The target is a DUF3173 domain-containing protein from Lactococcus, possibly a single domain of it.

Target sequence: MAKLKNNGVIQYKDLVDLGYTIGTSRSLIRQAKQVMINKGFTFYDNKRLGTVPLEIVEEILGVTLYG

Starting antibody Fv, numbered sequentially along each chain: VH: EVKLLESGGGLVKPGGSLKLSCTASGITSNYSAMSWVRQIPEKRLEWVASILPLGSAFYPDSVAGRFTISRDNVRNILYLQMSSLRSEDTALYYCARYDKYHYWGQGTLVTVSS VL: DIVMTQAAFSNPVTLGTSASISCRSTKSLLKKKGKEQLYWYLQKPGQSPQLLIYQVSNRASGVPNRFSSSGSGTDFTLRISRVEAEDVGVYYCAQNDNVRLTFGGGTKLEIK

Predicted starting complex, target first:
């Protein structure tokens, strides 16, 4: 996976800059955290945590974001 | 290998309802967006619904309020509930899964006619 | 929503020569960050669409390098070098902005 901006993590502000609405961006972060929790990574069960793996967001959306 | 198979198409009168299904096999992840896209033969493709893995749904204005997309991630089935059908909804309906490879099914035909 | 426009037919081409297919959007697809979400699909007669190009210029897996694509903002071009008989079909551009997709009307590749 080629990463142009980050080395594997993303937050909602990055998604806004990628063209998503604020609401969709926050929802994507919340969904990505839930996916990580479902995979057994309980570190993501933390309301203060605002960053998630880029590849999980890309999987959820079905797109490659940075190329 | 991912395979998508649509079903549930048929002939329906205007104002009627129909529920389409799409069965996915060979998938390695339940965490990808899925969509319905329709096509009148030899005409343009038109996106009609997308759903994210945890249930967030998106629609164009042309079908908003009439169509509902849903998914069963345990059984790997995508649904499209269509209501208040119009002749303009007549089309071949494709199920699509957008990941790195963009998989499409073969389509199921919906005909809305008196 | 963003409207994607294509001519309905390409200029007819001789087998083995190059073809170009244009796509234009009503709104710039550029974002503050990341690459434009511009896609090309081929629909061969009697088949479902298949992905050729994602994010303007990236070839999908298994797509020969005689397919290339370029452009930015509102204007995009798919180029096919050494057109083969199997390339016959309708070529669609599409964009994905904020999980909302729109497709161009399709361009039918014609061979002399």
């Amino acid at each position: 996976m080629a990463k142009l901006k980050n080395n594997g993590v993303i937050q909602y502000k990055d998604l806004v800059d990628l063209g998503y609405t604020i609401g969709t961006s926050r929802s994507l972060i919340r969904q990505a955290k839930q996916v990580m929790i479902n995979k057994g990574f309980t570190f993501y069960d933390n309301k203060r945590l605002g960053t998630v793996p880029l590849e999980i967001v890309e999987e959820i959306l079905g797109v490659t974001l940075y190329g | 290998e991912v395979k998508l198979l649509e079903s549930g198409g048929g002939l329906v009168k205007p104002g009627g309802s129909l529920k389409l299904s799409c069965t996915a096999s060979g998938i390695t992840s339940n965490y990808s967006a899925m969509s319905w896209v329709r096509q009148i033969p030899e005409k343009r493709l038109e996106w009609v619904a997308s759903i994210l893995p945890l249930g967030s749904a998106f629609y164009p204005d042309s079908v908003a309020g009439r169509f509902t997309i849903s998914r069963d991630n345990v059984r790997n089935i995508l649904y499209l509930q269509m209501s208040s059908l119009r002749s303009e909804d007549t089309a071949l309906y494709y199920c699509a899964r957008y990941d790195k490879y963009h998989y499409w099914g073969q389509g199921t035909l919906v005909t809305v006619s008196s | 929503d963003i409207v994607m426009t294509q001519a309905a037919f390409s200029n007819p081409v001789t087998l083995g020569t190059s073809a170009s297919i244009s796509c234009r959007s009503t709104k710039s697809l550029l974002k503050k960050k990341g690459k434009e979400q511009l896609y090309w699909y081929l629909q061969k007669p009697g088949q479902s669409p298949q992905l050729l190009i994602y994010q303007v210029s990236n070839r999908a897996s298994g797509v020969p390098n005689r397919f290339s694509s370029s452009g930015s903002g509102t204007d995009f071009t798919l180029r096919i070098s050494r057109v083969e008989a199997e390339d016959v079909g309708v070529y669609y551009c599409a964009q994905n902005d904020n999980v909302r997709l729109t497709f161009g009307g399709g361009t039918k590749l014609e061979i002399k």

All structures and effects on binding described here come from modelling and have not been tested by experiment.

Q: Heavy Ala33 shares a backbone hydrogen bond with target Ile60 and rests against Leu61, while heavy Asp99 grazes target Gly62. How does heavy p.Ala33Leu + p.Asp99Ser alter predicted recognition?

A: Recognition improves, and this design becomes the reference. Leu33 keeps the alanine's contacts, and Ser99 lies near target Glu59 and Gly62. Removing an acid near Glu59 may help, as may leucine's greasy bulk, but neither is tested alone.

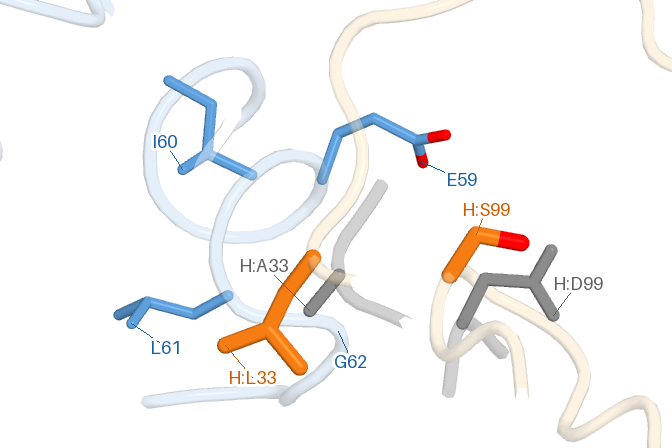
Heavy p.Ala33Leu + p.Asp99Ser beside target Glu59 to Gly62, with old side chains gray, new ones orange and target residues blue. Dashes in these pictures mark polar contacts in a single prediction; a bond that most other predictions lack is treated as absent in the text.

Q: In CDR-H1, heavy Tyr31 lies against target Val35, Lys39 and Glu59, and heavy Ser32 hydrogen-bonds to Glu59. Does modelled binding drop with heavy p.Tyr31Lys + p.Ser32Gln?

A: Yes, it drops. Lys31 gives up the ring's packing and sits close to target Lys39, while Gln32 loses the hydrogen bonds. Charge repulsion probably adds to those losses.

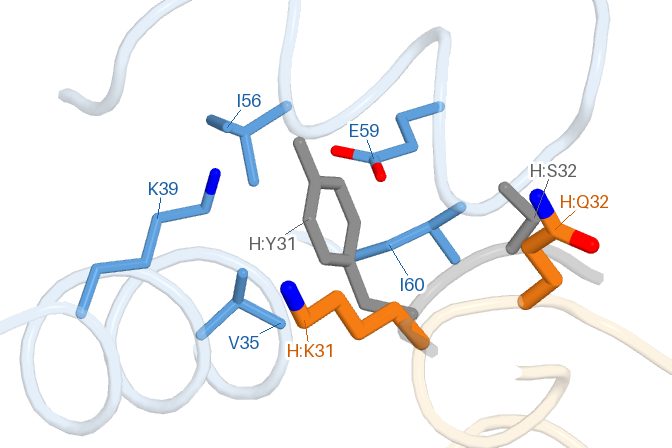
Heavy p.Tyr31Lys + p.Ser32Gln near target Val35, Lys39 and Glu59.

Q: Light Asn98, in CDR-L3, contacts target Tyr20 and Thr21 and hydrogen-bonds to the Thr21 backbone. Does light p.Asn98Asp give better predicted affinity than the reference?

A: No, about equal affinity, so it is not kept. Asp98 retains those contacts and adds hydrogen bonds to target Thr21 and Thr24. The cost of partly burying a charge may offset them.

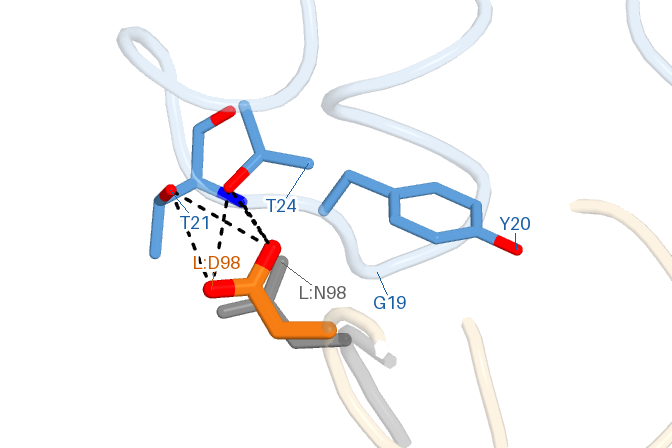
Light p.Asn98Asp near target Tyr20, Thr21 and Thr24.

Q: In CDR-H3, heavy Tyr98 leans on target Gly62, which heavy His102 only brushes. Is heavy p.Tyr98Asn + p.His102Thr expected to enhance or reduce affinity?

A: It is expected to do neither, and the reference stays. Asn98 makes only glancing contact, and Thr102 has no stable partner. Neither original ring seems essential.

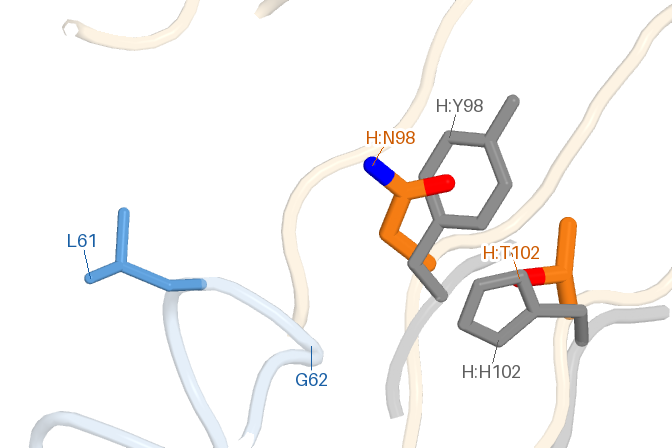
Heavy p.Tyr98Asn + p.His102Thr near target Leu61 and Gly62.

Q: In CDR-H2, heavy Leu52 nestles against target Leu28 and Gln31, and heavy Pro53 against target Ile60. What does heavy p.Leu52Gly + p.Pro53Val do to the modelled strength of the complex?

A: It weakens it. The Leu28 contact disappears, Val53 meets Gln31 instead of Ile60, and heavy Leu54 and Ser56 lose their hydrogen bonds to Gln31. Adding glycine while removing proline probably loosens the loop.

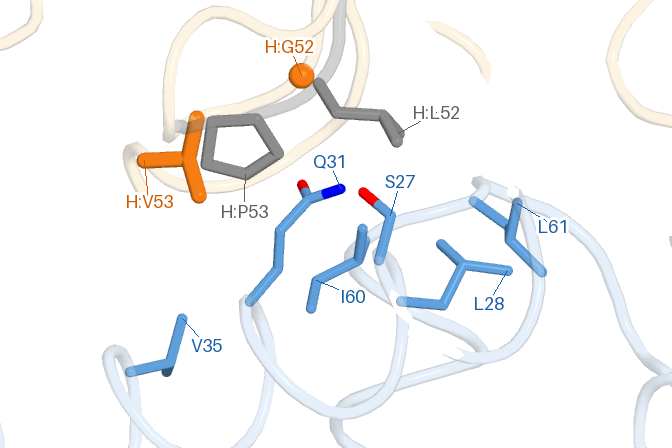
Heavy p.Leu52Gly + p.Pro53Val near target Leu28, Gln31 and Ile60.

Q: Heavy Arg97 has no lasting target contact, whereas light Asn98 hydrogen-bonds to the backbone of target Thr21. Is heavy p.Arg97Ile + light p.Asn98Leu a predicted improvement?

A: No, it is a large step backward. Leu98 touches target Tyr20 but cannot supply the side-chain hydrogen bond. Ile97 also stays off the target, though losing the arginine could unsettle CDR-H3, so either mutation may be responsible.

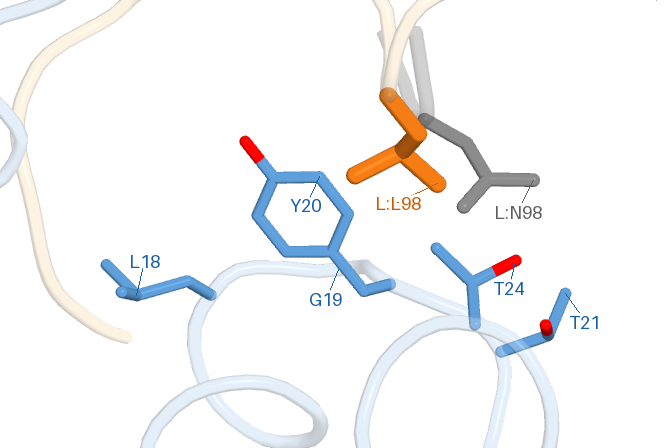
Light p.Asn98Leu near target Tyr20, Thr21 and Thr24.

Q: Heavy Ser56 hydrogen-bonds to target Ser27 and Gln31, and heavy Phe58 rests on target Thr24. How does heavy p.Ser56Ala + p.Phe58Tyr change recognition in the model?

A: Recognition worsens sharply. Ala56 lacks the hydroxyl for those bonds, and Tyr58 does not make up for it by bonding to Thr24. The serine's loss is a plausible cause, although the tyrosine may also shift the fit.

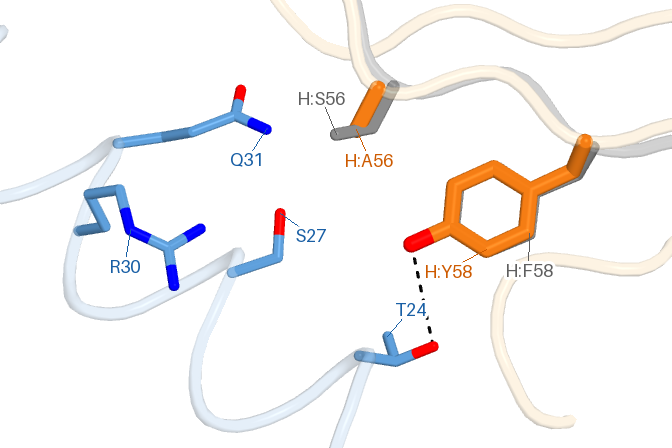
Heavy p.Ser56Ala + p.Phe58Tyr near target Thr24, Ser27 and Gln31.

Q: Light Tyr39 in CDR-L1 and light Tyr54 in the framework just skim target Val63 and Thr64, respectively. Does predicted binding drop with light p.Tyr39Glu + p.Tyr54Ile?

A: Yes, it drops steeply. Neither replacement holds a target contact, and heavy Ser32, Leu33 and Tyr98 all lose interactions. The tyrosines' faint contacts hardly explain this, so they may instead support the neighbouring loops.

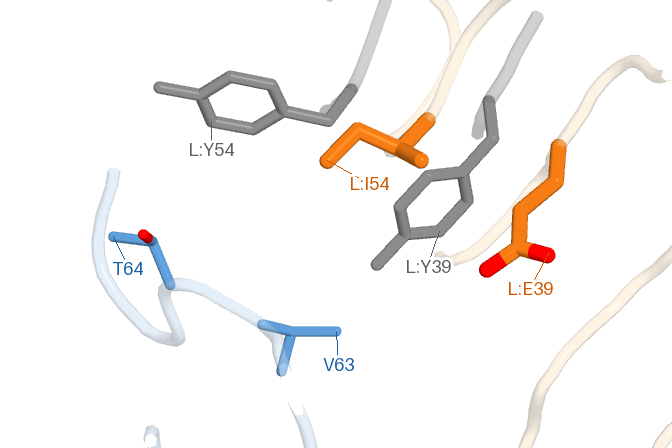
Light p.Tyr39Glu + p.Tyr54Ile near target Val63 and Thr64.

Q: Heavy Leu54 lies along a target helix at Gln31 and Gln34, with its backbone bonded to Gln31. Does heavy p.Leu54Phe give better computed affinity than the reference?

A: Yes, better affinity, making this the new reference. Phe54 keeps those contacts and reaches target Val35, while the backbone of heavy Gly55 gains a hydrogen bond to Gln31. The broad ring probably covers the helix more fully.

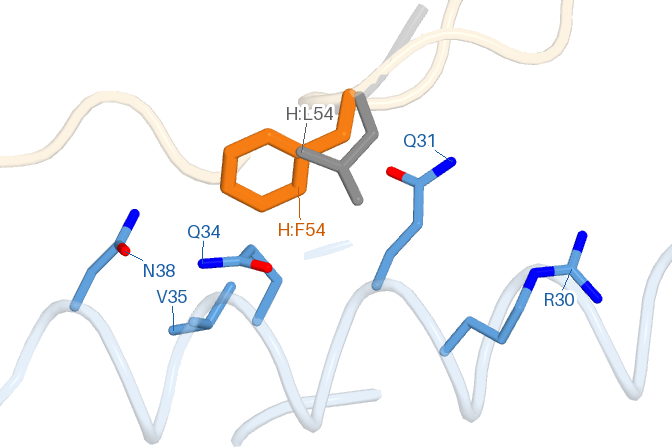
Heavy p.Leu54Phe near target Gln31, Gln34 and Val35.

Q: Heavy Leu52 still sits against target Leu28 and Gln31. Is heavy p.Leu52Ala expected to enhance or reduce affinity?

A: It is expected to reduce it greatly. Ala52 touches Gln31 but falls short of Leu28, and heavy Phe54 and Gly55 lose some of their hold on Gln31. Leucine apparently provides both hydrophobic contact and a prop for the loop.

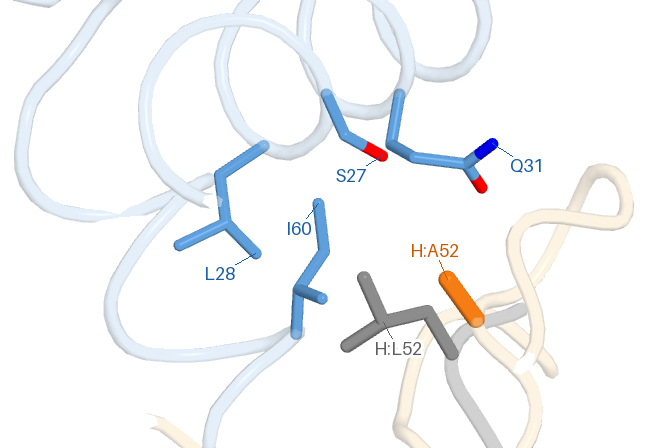
Heavy p.Leu52Ala near target Leu28 and Gln31.

Q: Light Gln37, in CDR-L1, hydrogen-bonds to the backbone of target Thr64. What does light p.Gln37Ala do to the predicted strength of the complex?

A: It weakens it. Ala37 makes no steady contact, and light Gln55 no longer packs against Thr64. The long polar side chain probably helps secure this target loop.

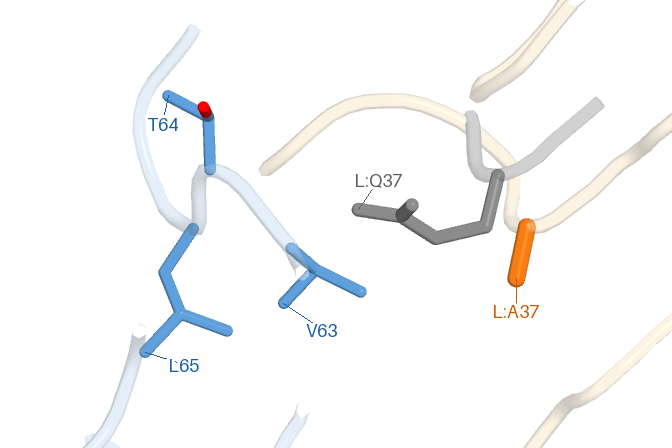
Light p.Gln37Ala near target Val63, Thr64 and Leu65.

Q: Heavy Ser32 hydrogen-bonds to the backbone of target Glu59. Is heavy p.Ser32His a predicted improvement over the reference?

A: No, it is on par and is not adopted. His32 preserves the bond and adds packing against Glu59. A polar ring seems to fit here without offering any real advantage.

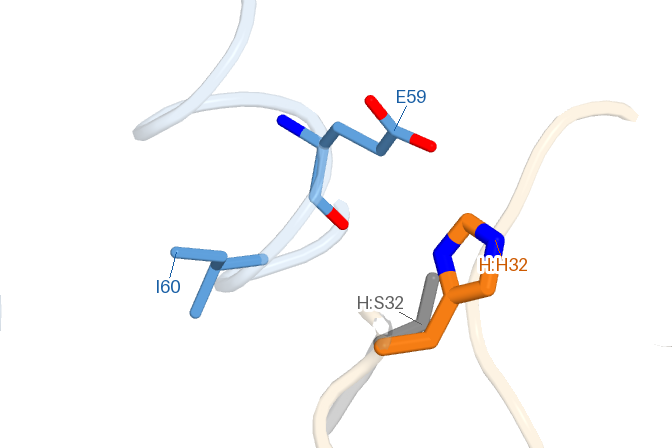
Heavy p.Ser32His near target Glu59 and Ile60.

Q: Heavy Leu52 contacts target Leu28 and Gln31, while light Asn96 grazes target Val63. How does heavy p.Leu52Ala + light p.Asn96Val alter modelled recognition?

A: Recognition worsens greatly. Ala52 again misses Leu28, and Val96 has no stable target contact. The alanine alone already causes a large predicted loss, so little can be concluded about the valine.

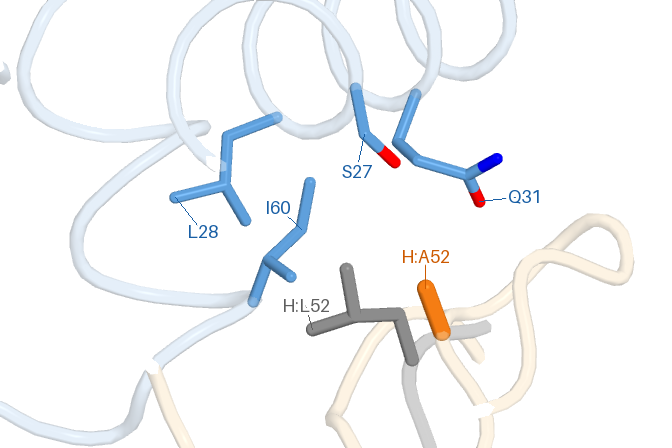
Heavy p.Leu52Ala near target Ser27, Leu28 and Gln31.

Q: Heavy Tyr98 now only brushes target Glu59, Leu61 and Gly62, and light Val99 rests on target Tyr20. Does predicted binding drop with heavy p.Tyr98Gly + light p.Val99Leu?

A: No, it climbs, and this design becomes the reference. Leu99 spans target Tyr20 and Leu61, while Gly98 just grazes Leu61. Heavy Phe54 also gains target Asn38, although light Gln37 loses its hydrogen bond. The longer leucine may fill a hydrophobic gap and the glycine may relieve crowding, but their shares cannot be separated.

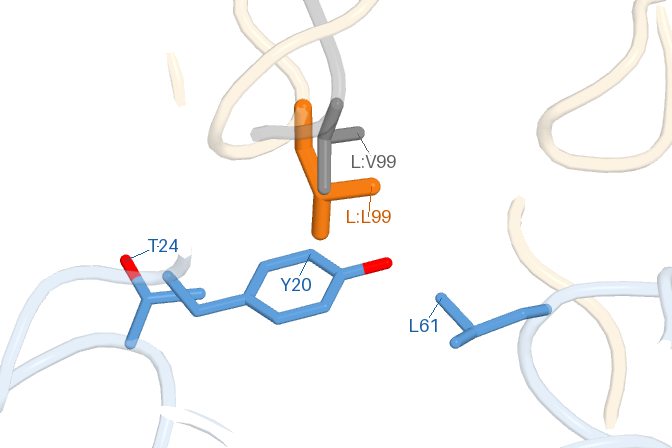
Light p.Val99Leu near target Tyr20, Thr24 and Leu61.

Q: Light Lys35 hydrogen-bonds to target Thr64 and touches Gly67, and light Asn98 now bonds to target Thr21 and Thr24. Does light p.Lys35Val + p.Asn98Phe give better predicted affinity?

A: No, much poorer affinity. Val35 only skims the target's tail, and Phe98 lies against target Gly19 and Tyr20 without hydrogen bonding. Together with the leucine and aspartate designs, this suggests that light position 98 prefers a polar group, though both hydrophobic replacements come with another mutation.

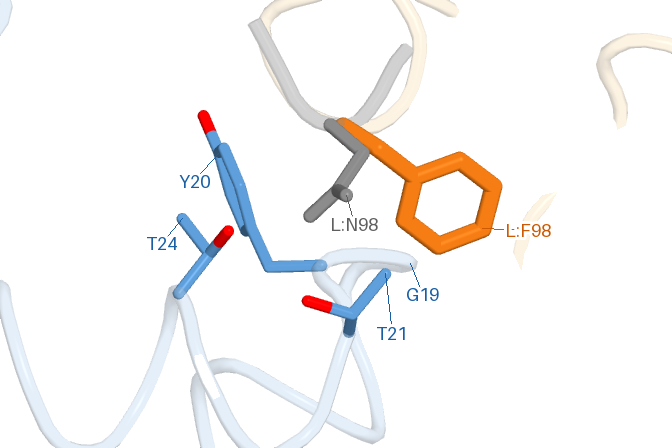
Light p.Asn98Phe near target Gly19, Tyr20, Thr21 and Thr24.

Q: Heavy Leu33 holds target Ile60 through a backbone-to-backbone hydrogen bond. Is heavy p.Leu33Phe expected to enhance or reduce affinity?

A: Neither is expected, so leucine stays. Phe33 keeps the bond, while heavy Tyr31 and Ser32 lose some contacts. Alanine, leucine and phenylalanine all make this bond, which suggests that the backbone matters most here.

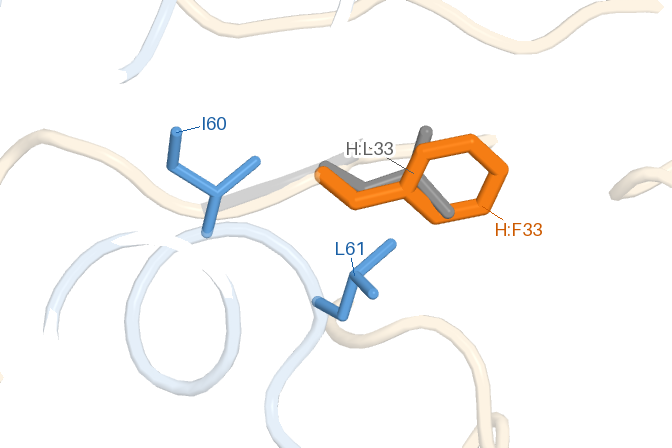
Heavy p.Leu33Phe near target Ile60 and Leu61.

Q: Heavy Phe54 covers target Gln31, Gln34, Val35 and Asn38, while light Gly34 barely reaches target Leu18 and Leu65. What does heavy p.Phe54Leu + light p.Gly34Arg do to the computed strength of the complex?

A: It weakens it considerably. Leu54 packs only against Gln34. Arg34 gains hydrogen bonds to target Leu18 and Tyr20, but its neighbours, light Lys31 and Lys32, lose packing. Giving up the helpful ring probably costs something, and replacing glycine may also strain CDR-L1.

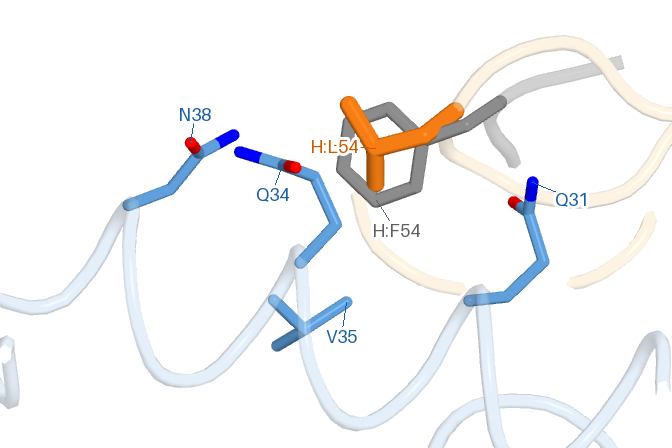
Heavy p.Phe54Leu near target Gln31, Gln34, Val35 and Asn38.

Q: Heavy Ser32 bonds to the backbone of target Glu59, and heavy Pro53 sits against target Ile60. Is heavy p.Ser32His + p.Pro53Trp a predicted improvement?

A: No, it is a step backward. His32 now lies against target Gly62 without the Glu59 bond, and Trp53 leaves Ile60 and only grazes target Gln31. Histidine alone is neutral in an earlier reference, so the bulky tryptophan is the likelier cause.

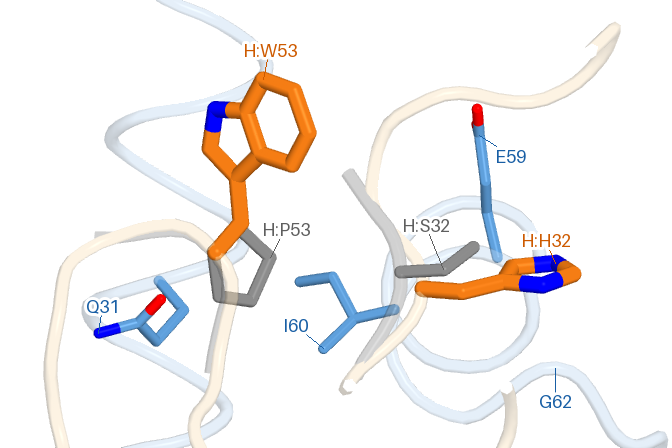
Heavy p.Ser32His + p.Pro53Trp near target Gln31, Glu59, Ile60 and Gly62.

Q: Which design comes out best overall?

A: It is the one carrying heavy p.Ala33Leu + p.Leu54Phe + p.Tyr98Gly + p.Asp99Ser and light p.Val99Leu. It is predicted to bind far better than the start, and its interface is modelled with confidence.

Its sequence is: VH: EVKLLESGGGLVKPGGSLKLSCTASGITSNYSLMSWVRQIPEKRLEWVASILPFGSAFYPDSVAGRFTISRDNVRNILYLQMSSLRSEDTALYYCARGSKYHYWGQGTLVTVSS VL: DIVMTQAAFSNPVTLGTSASISCRSTKSLLKKKGKEQLYWYLQKPGQSPQLLIYQVSNRASGVPNRFSSSGSGTDFTLRISRVEAEDVGVYYCAQNDNLRLTFGGGTKLEIK

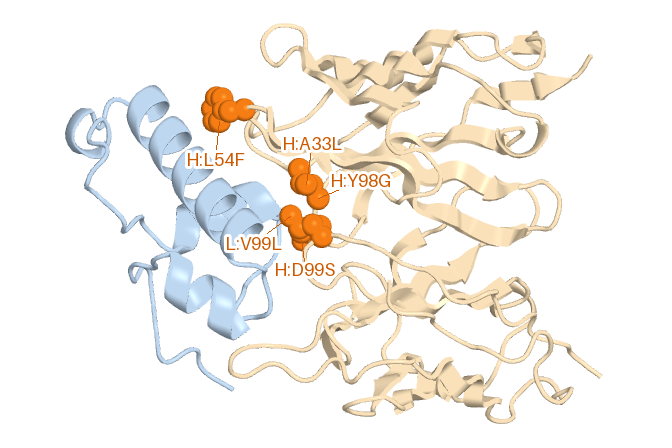
The whole final complex, with the target pale blue, the binder pale orange and side chains that differ from the start shown as orange spheres.

Q: What does this target want from a binder?

A: The predictions favor hydrophobic side chains of the right size: leucine at heavy 52 against target Leu28, compact proline at heavy 53 against Ile60, and an aromatic ring at heavy 54 along the helix from Gln31 to Asn38. Heavy Tyr31 covers target Val35 and Lys39, and light Leu99 bridges target Tyr20 and Leu61. Small residues at heavy 98 and 99 appear to suit the area around target Leu61.

They also favor polar partners nearby: heavy Ser32 for target Glu59, heavy Ser56 for Ser27, light Asn98 for Thr21 and Thr24, and light Lys35 for Thr64. Heavy 33 bonds to target Ile60 through its backbone, and light Lys32 and Lys33 hold target Asp17, though these lysines are never varied.

The clearest predicted losses from single mutations come from shrinking heavy Leu52 or light Gln37. Paired mutations also argue against a positive charge beside target Lys39, nonpolar replacements for hydrogen-bonding residues, and replacing light Tyr39 and Tyr54 merely because they make little direct contact.